Student: A phenylalanine on one strand of the target stands out, with binder side chains gathered around it. The target is a knottin of the scorpion toxin type from Lupinus, and the binder is a nanobody.

Target: MAEAFVKKMTLFIVVTLLVWKIQPAECNALNYPLSPCSQPDCMDNCKRILRELYIIGFCANISSCICIYI

Starting nanobody: QVQLVESGGGSVQAGGSLRLSCVASGDTSNIDLLGWFRQAPGKEREGVAALLRSSGSTYYADSVKGRFTVSLDNAKNTVYLQMNSLKPEDTALYYCAAFDLFKRGGEYHKVIAYWGQGTQVTVSA

How should I read the results?

Tutor: Every structure and binding effect here is a computer's prediction, with nothing measured. Numbering runs sequentially along each chain, without an antibody scheme. The phenylalanine is target F58, near I55, I56 and I68, and the binder's CDR3 runs along the target strand containing A25, C27 and A29. Each round tests an edit on the working design, the best so far.

Student: What does A113->V in CDR3 do?

Tutor: Predicted affinity decreases. Binder A113 makes a backbone hydrogen bond to target A25. Valine keeps it and adds contact with target C27, but its branches may crowd the paired strands. The working design keeps alanine.

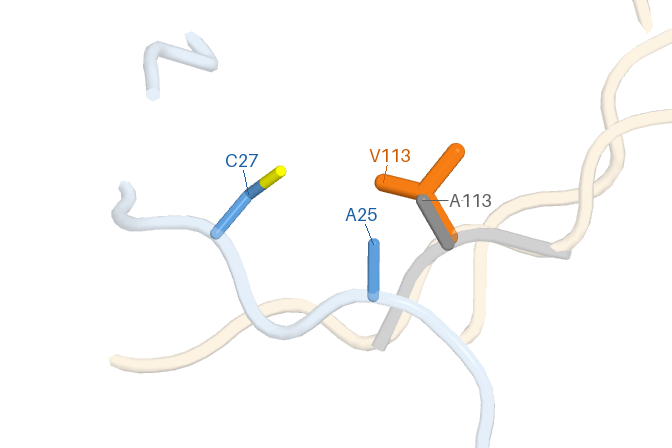
A113->V beside target A25 and C27, with the old side chain gray, the new one orange and target residues blue. Only one of the repeated predictions is pictured each time, with dashes for its possible hydrogen bonds; some don't hold up in repeat predictions, and the text doesn't count them.

Student: And F99->Y, also in CDR3?

Tutor: Computed binding goes down sharply. Binder F99 rests against target I55 and I68, whereas the tyrosine design cannot be placed reliably. The added hydroxyl probably lacks room or a polar partner among those isoleucines.

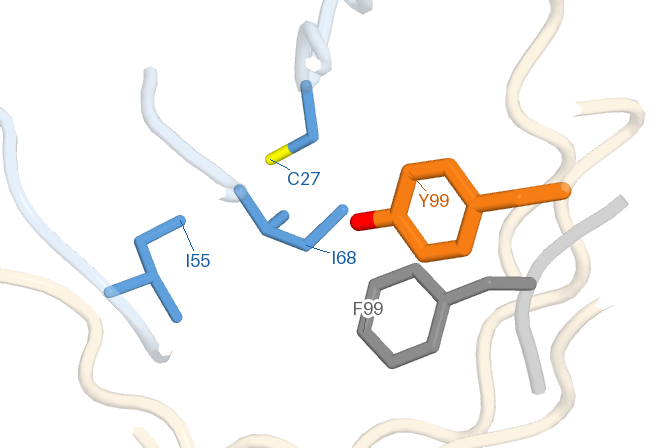
F99->Y with target C27, I55 and I68.

Student: What about V111->I in the same loop?

Tutor: Predicted affinity decreases. Binder V111 pairs its backbone with target C27, while its side chain nestles against C27, A29 and I68. Isoleucine leaves the binding arrangement uncertain, so I can only infer that its extra carbon overfills the space.

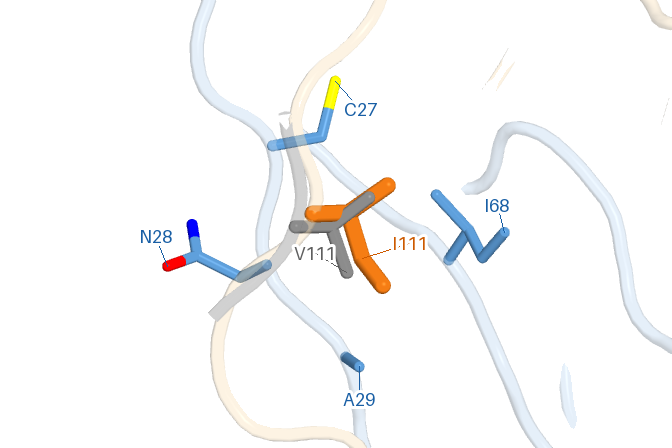
V111->I with target C27, A29 and I68.

Student: How does K110->R, next door, fare?

Tutor: That edit makes computed binding go down. Binder K110 lies along target E26 and forms a salt bridge with it. Arginine preserves the charge pairing but loses the close fit, which may account for the cost.

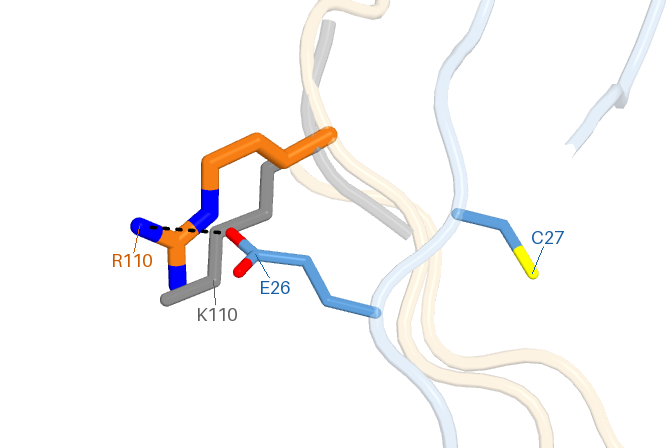
K110->R beside target E26 and C27.

Student: What happens with Y59->I in CDR2?

Tutor: Predicted affinity increases, and the edit enters the working design. Binder Y59 touches target Q39 and F58 and hydrogen-bonds to the backbone of target C59. Isoleucine gives up that bond but still touches Q39 and F58. A compact nonpolar side chain seems to suit this spot between helix and strand well enough to outweigh the loss.

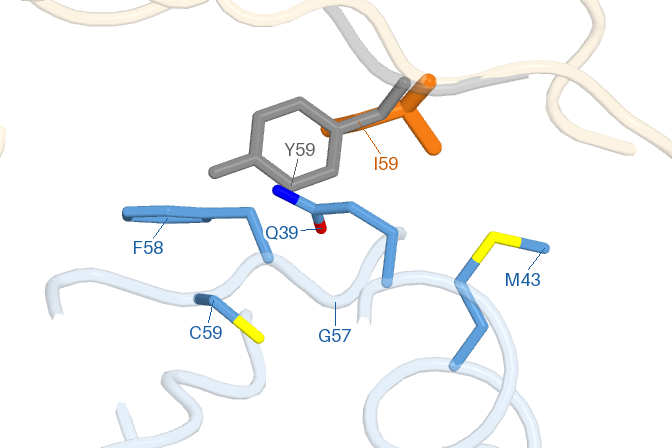
Y59->I with target Q39, M43, F58 and C59.

Student: And L33->V in CDR1?

Tutor: There is a large decrease in predicted affinity. In the working design, binder L33 reaches target I56 and F58. With valine, no dependable complex emerges. The shorter side chain may leave a gap in this hydrophobic patch.

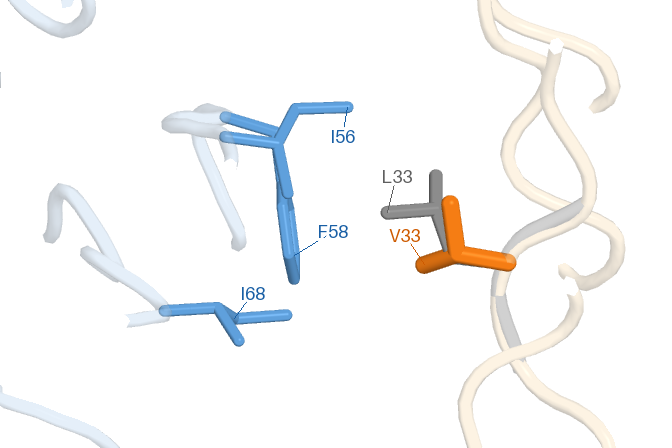
L33->V with target I56, F58 and I68.

Student: Back in CDR3, what comes of L101->I?

Tutor: Computed binding goes down. Both side chains touch target F58 and I68, but contacts vanish further along the loop. Binder E107 leaves target N31, and the backbones of binder Y108 and H109 lose their hydrogen bonds to target N31 and A29, respectively. Branching nearer the backbone may shift the loop.

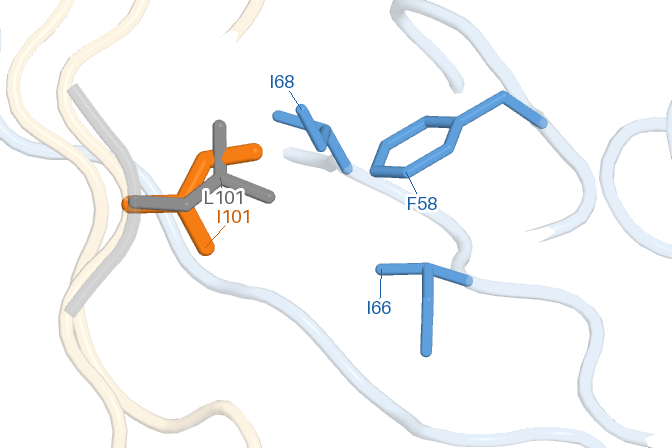
L101->I with target F58, I66 and I68.

Student: What about its neighbour, D100->E?

Tutor: Computed binding goes up, so E100 joins I59 in the working design. Neither aspartate nor glutamate touches the target consistently, and the contacts don't explain the gain. An effect on the shape of CDR3 is possible, but that is a guess.

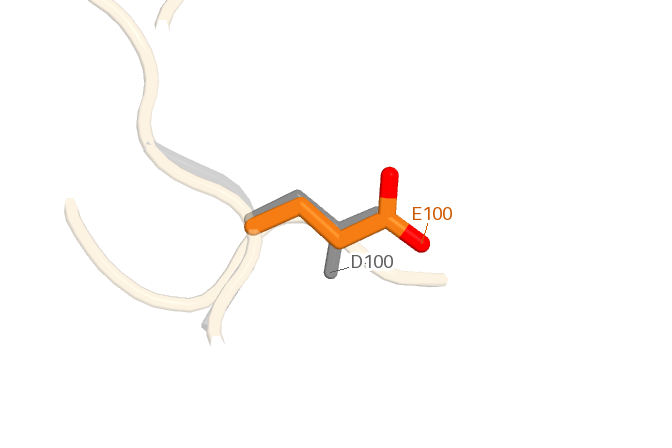
D100->E, with no target residue close enough to be drawn.

Student: How does E107->L in that loop turn out?

Tutor: Predicted affinity is about the same, and the working design keeps glutamate. Either side chain leans on target N31, which suggests the charge is dispensable. The backbone bond from binder H109 to target A29 also disappears, so losing it need not carry a net penalty.

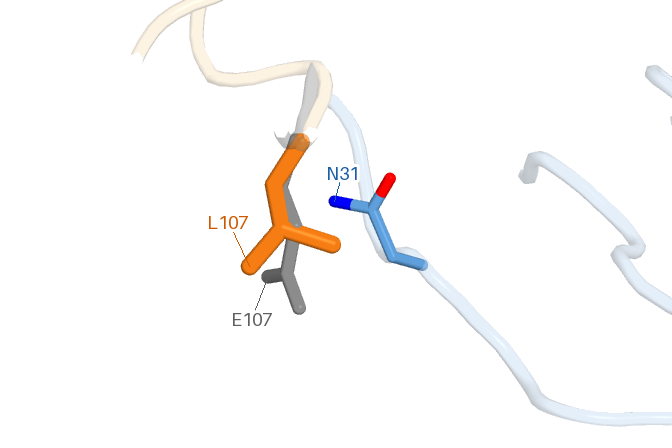
E107->L beside target N31.

Student: And F99->I?

Tutor: Predicted affinity decreases steeply. Where phenylalanine meets target I55 and I68, isoleucine yields no trustworthy placement of the binder. Taken with tyrosine, this suggests the spot needs both the shape of a flat ring and a wholly nonpolar edge.

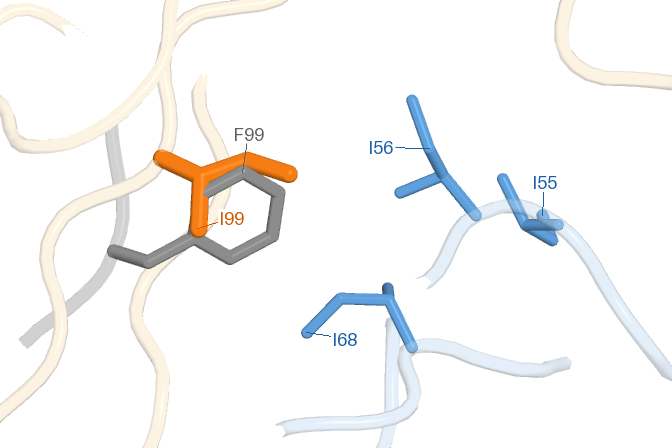
F99->I with target I55, I56 and I68.

Student: What does L52->G do in CDR2?

Tutor: It sends computed binding down. Binder L52 sits against target F58, and glycine has no side chain to offer. Binder W115 gains contact with target I55, while the bond between binder H109 and target A29 is lost. The binder may settle differently once F58 is partly uncovered.

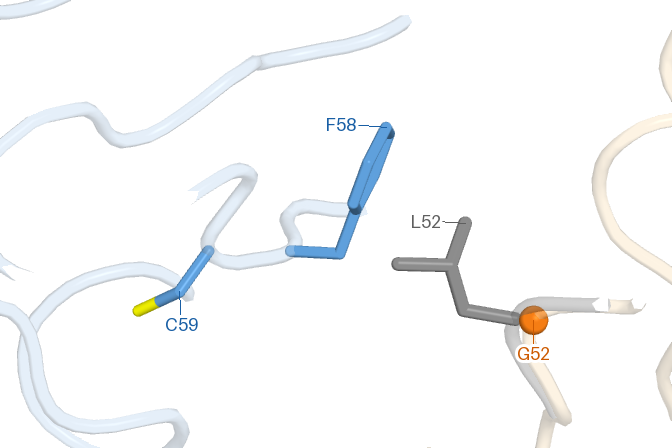
L52->G near target F58 and C59.

Student: What about I112->W in CDR3?

Tutor: Computed binding is essentially unchanged, so isoleucine stays. Binder I112 touches target P24 and E26, as does tryptophan. Neighbouring side chains on a strand point opposite ways, which may give this position room that binder V111 lacks.

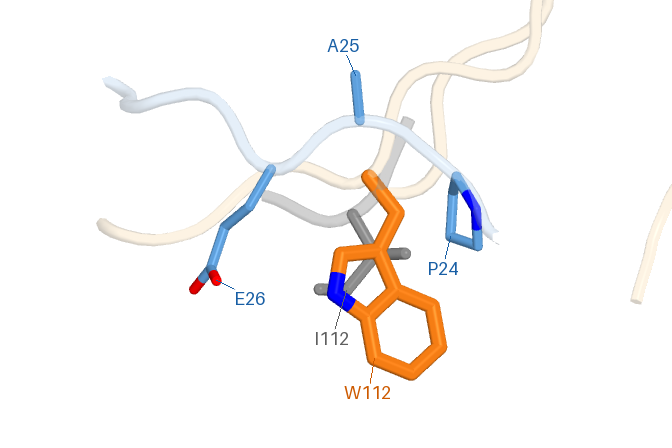
I112->W with target P24, A25 and E26.

Student: And L52->V?

Tutor: Predicted affinity holds about level, and leucine remains. Valine, unlike glycine, maintains the contact with target F58. The position appears to need some nonpolar bulk, with latitude in its length.

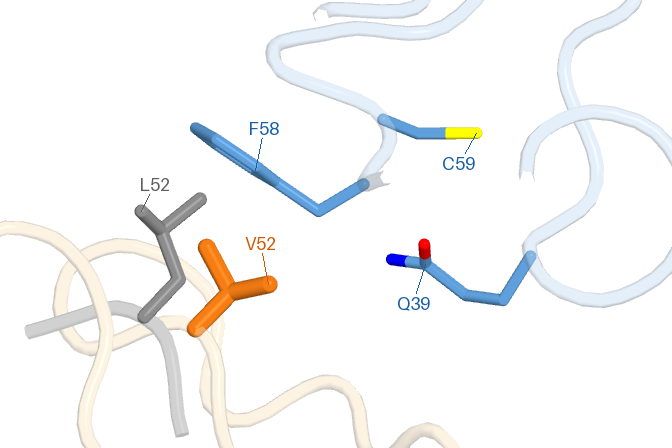
L52->V with target Q39, F58 and C59.

Student: How about L33->F in CDR1?

Tutor: Computed binding goes down a long way. Leucine's fit against target I56 and F58 gives way to a complex too uncertain to interpret. Since valine also fares badly, I infer a tight requirement for size and shape.

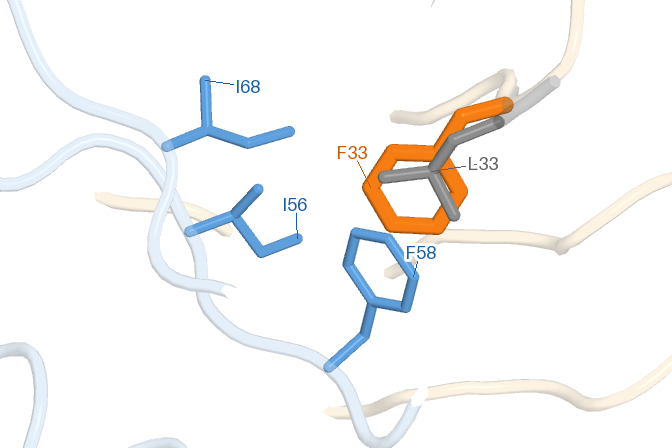
L33->F with target I56, F58 and I68.

Student: What comes of A113->G in CDR3?

Tutor: The result is a decrease in predicted affinity. Glycine keeps the backbone bond to target A25, but the one between binder H109 and target A29 is lost. Its flexibility may loosen the strand. Alanine seems to offer more restraint than glycine without the bulk of valine.

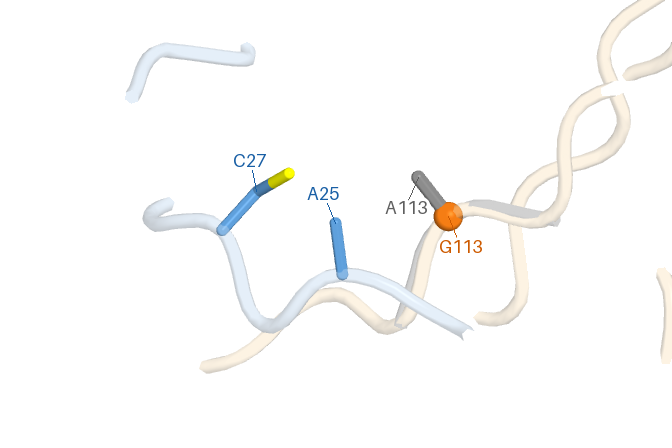
A113->G beside target A25 and C27.

Student: And V111->T?

Tutor: Predicted affinity decreases greatly. Threonine retains the backbone bond to target C27 and the contacts with C27 and I68, but no longer touches A29. It resembles valine in shape, with a hydroxyl replacing a methyl, and burying that polar group is probably costly. Together with isoleucine, it points to a snug, nonpolar pocket.

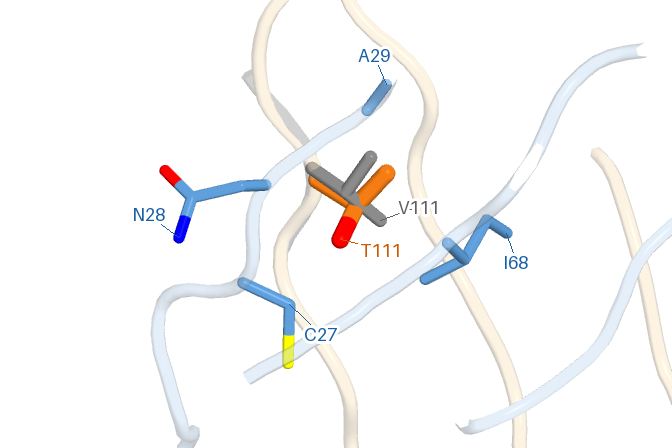
V111->T with target C27, A29 and I68.

Student: Which design comes out best overall?

Tutor: The working design carrying Y59->I and D100->E. Its predicted affinity is far higher than the start's, though the modelled interface is only moderately certain. In that model, binder I59 also reaches target M43, L101 touches only target F58, and K110 lies against target E26 without the salt bridge.

Final nanobody: QVQLVESGGGSVQAGGSLRLSCVASGDTSNIDLLGWFRQAPGKEREGVAALLRSSGSTIYADSVKGRFTVSLDNAKNTVYLQMNSLKPEDTALYYCAAFELFKRGGEYHKVIAYWGQGTQVTVSA

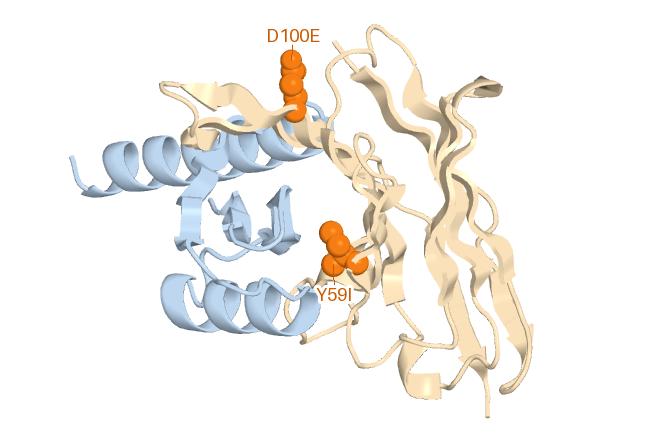
The whole final complex, with the target pale blue, the binder pale orange and the side chains that differ from the start as orange spheres.

Student: So what does this target want from a binder?

Tutor: The predictions favor closely fitted nonpolar side chains over target I55, I56, F58 and I68. On the binder, that means leucine at 33 and 101, phenylalanine at 99, leucine or valine at 52, and isoleucine over tyrosine at 59. Framework F37 also covers target I55 and I56, but no edit tests it.

They also favor a CDR3 that pairs its backbone with target A25, C27 and A29, with lysine at binder position 110, valine at 111 and alanine at 113. Glutamate is preferred to aspartate at 100 for reasons the contacts leave open, while 107 and 112 tolerate the replacements tried.

What they disfavor is a hydroxyl at 99 or 111, glycine at 52 or 113, and altered size or branching at 33, 99, 101, 111 and 113, even when the edit looks conservative.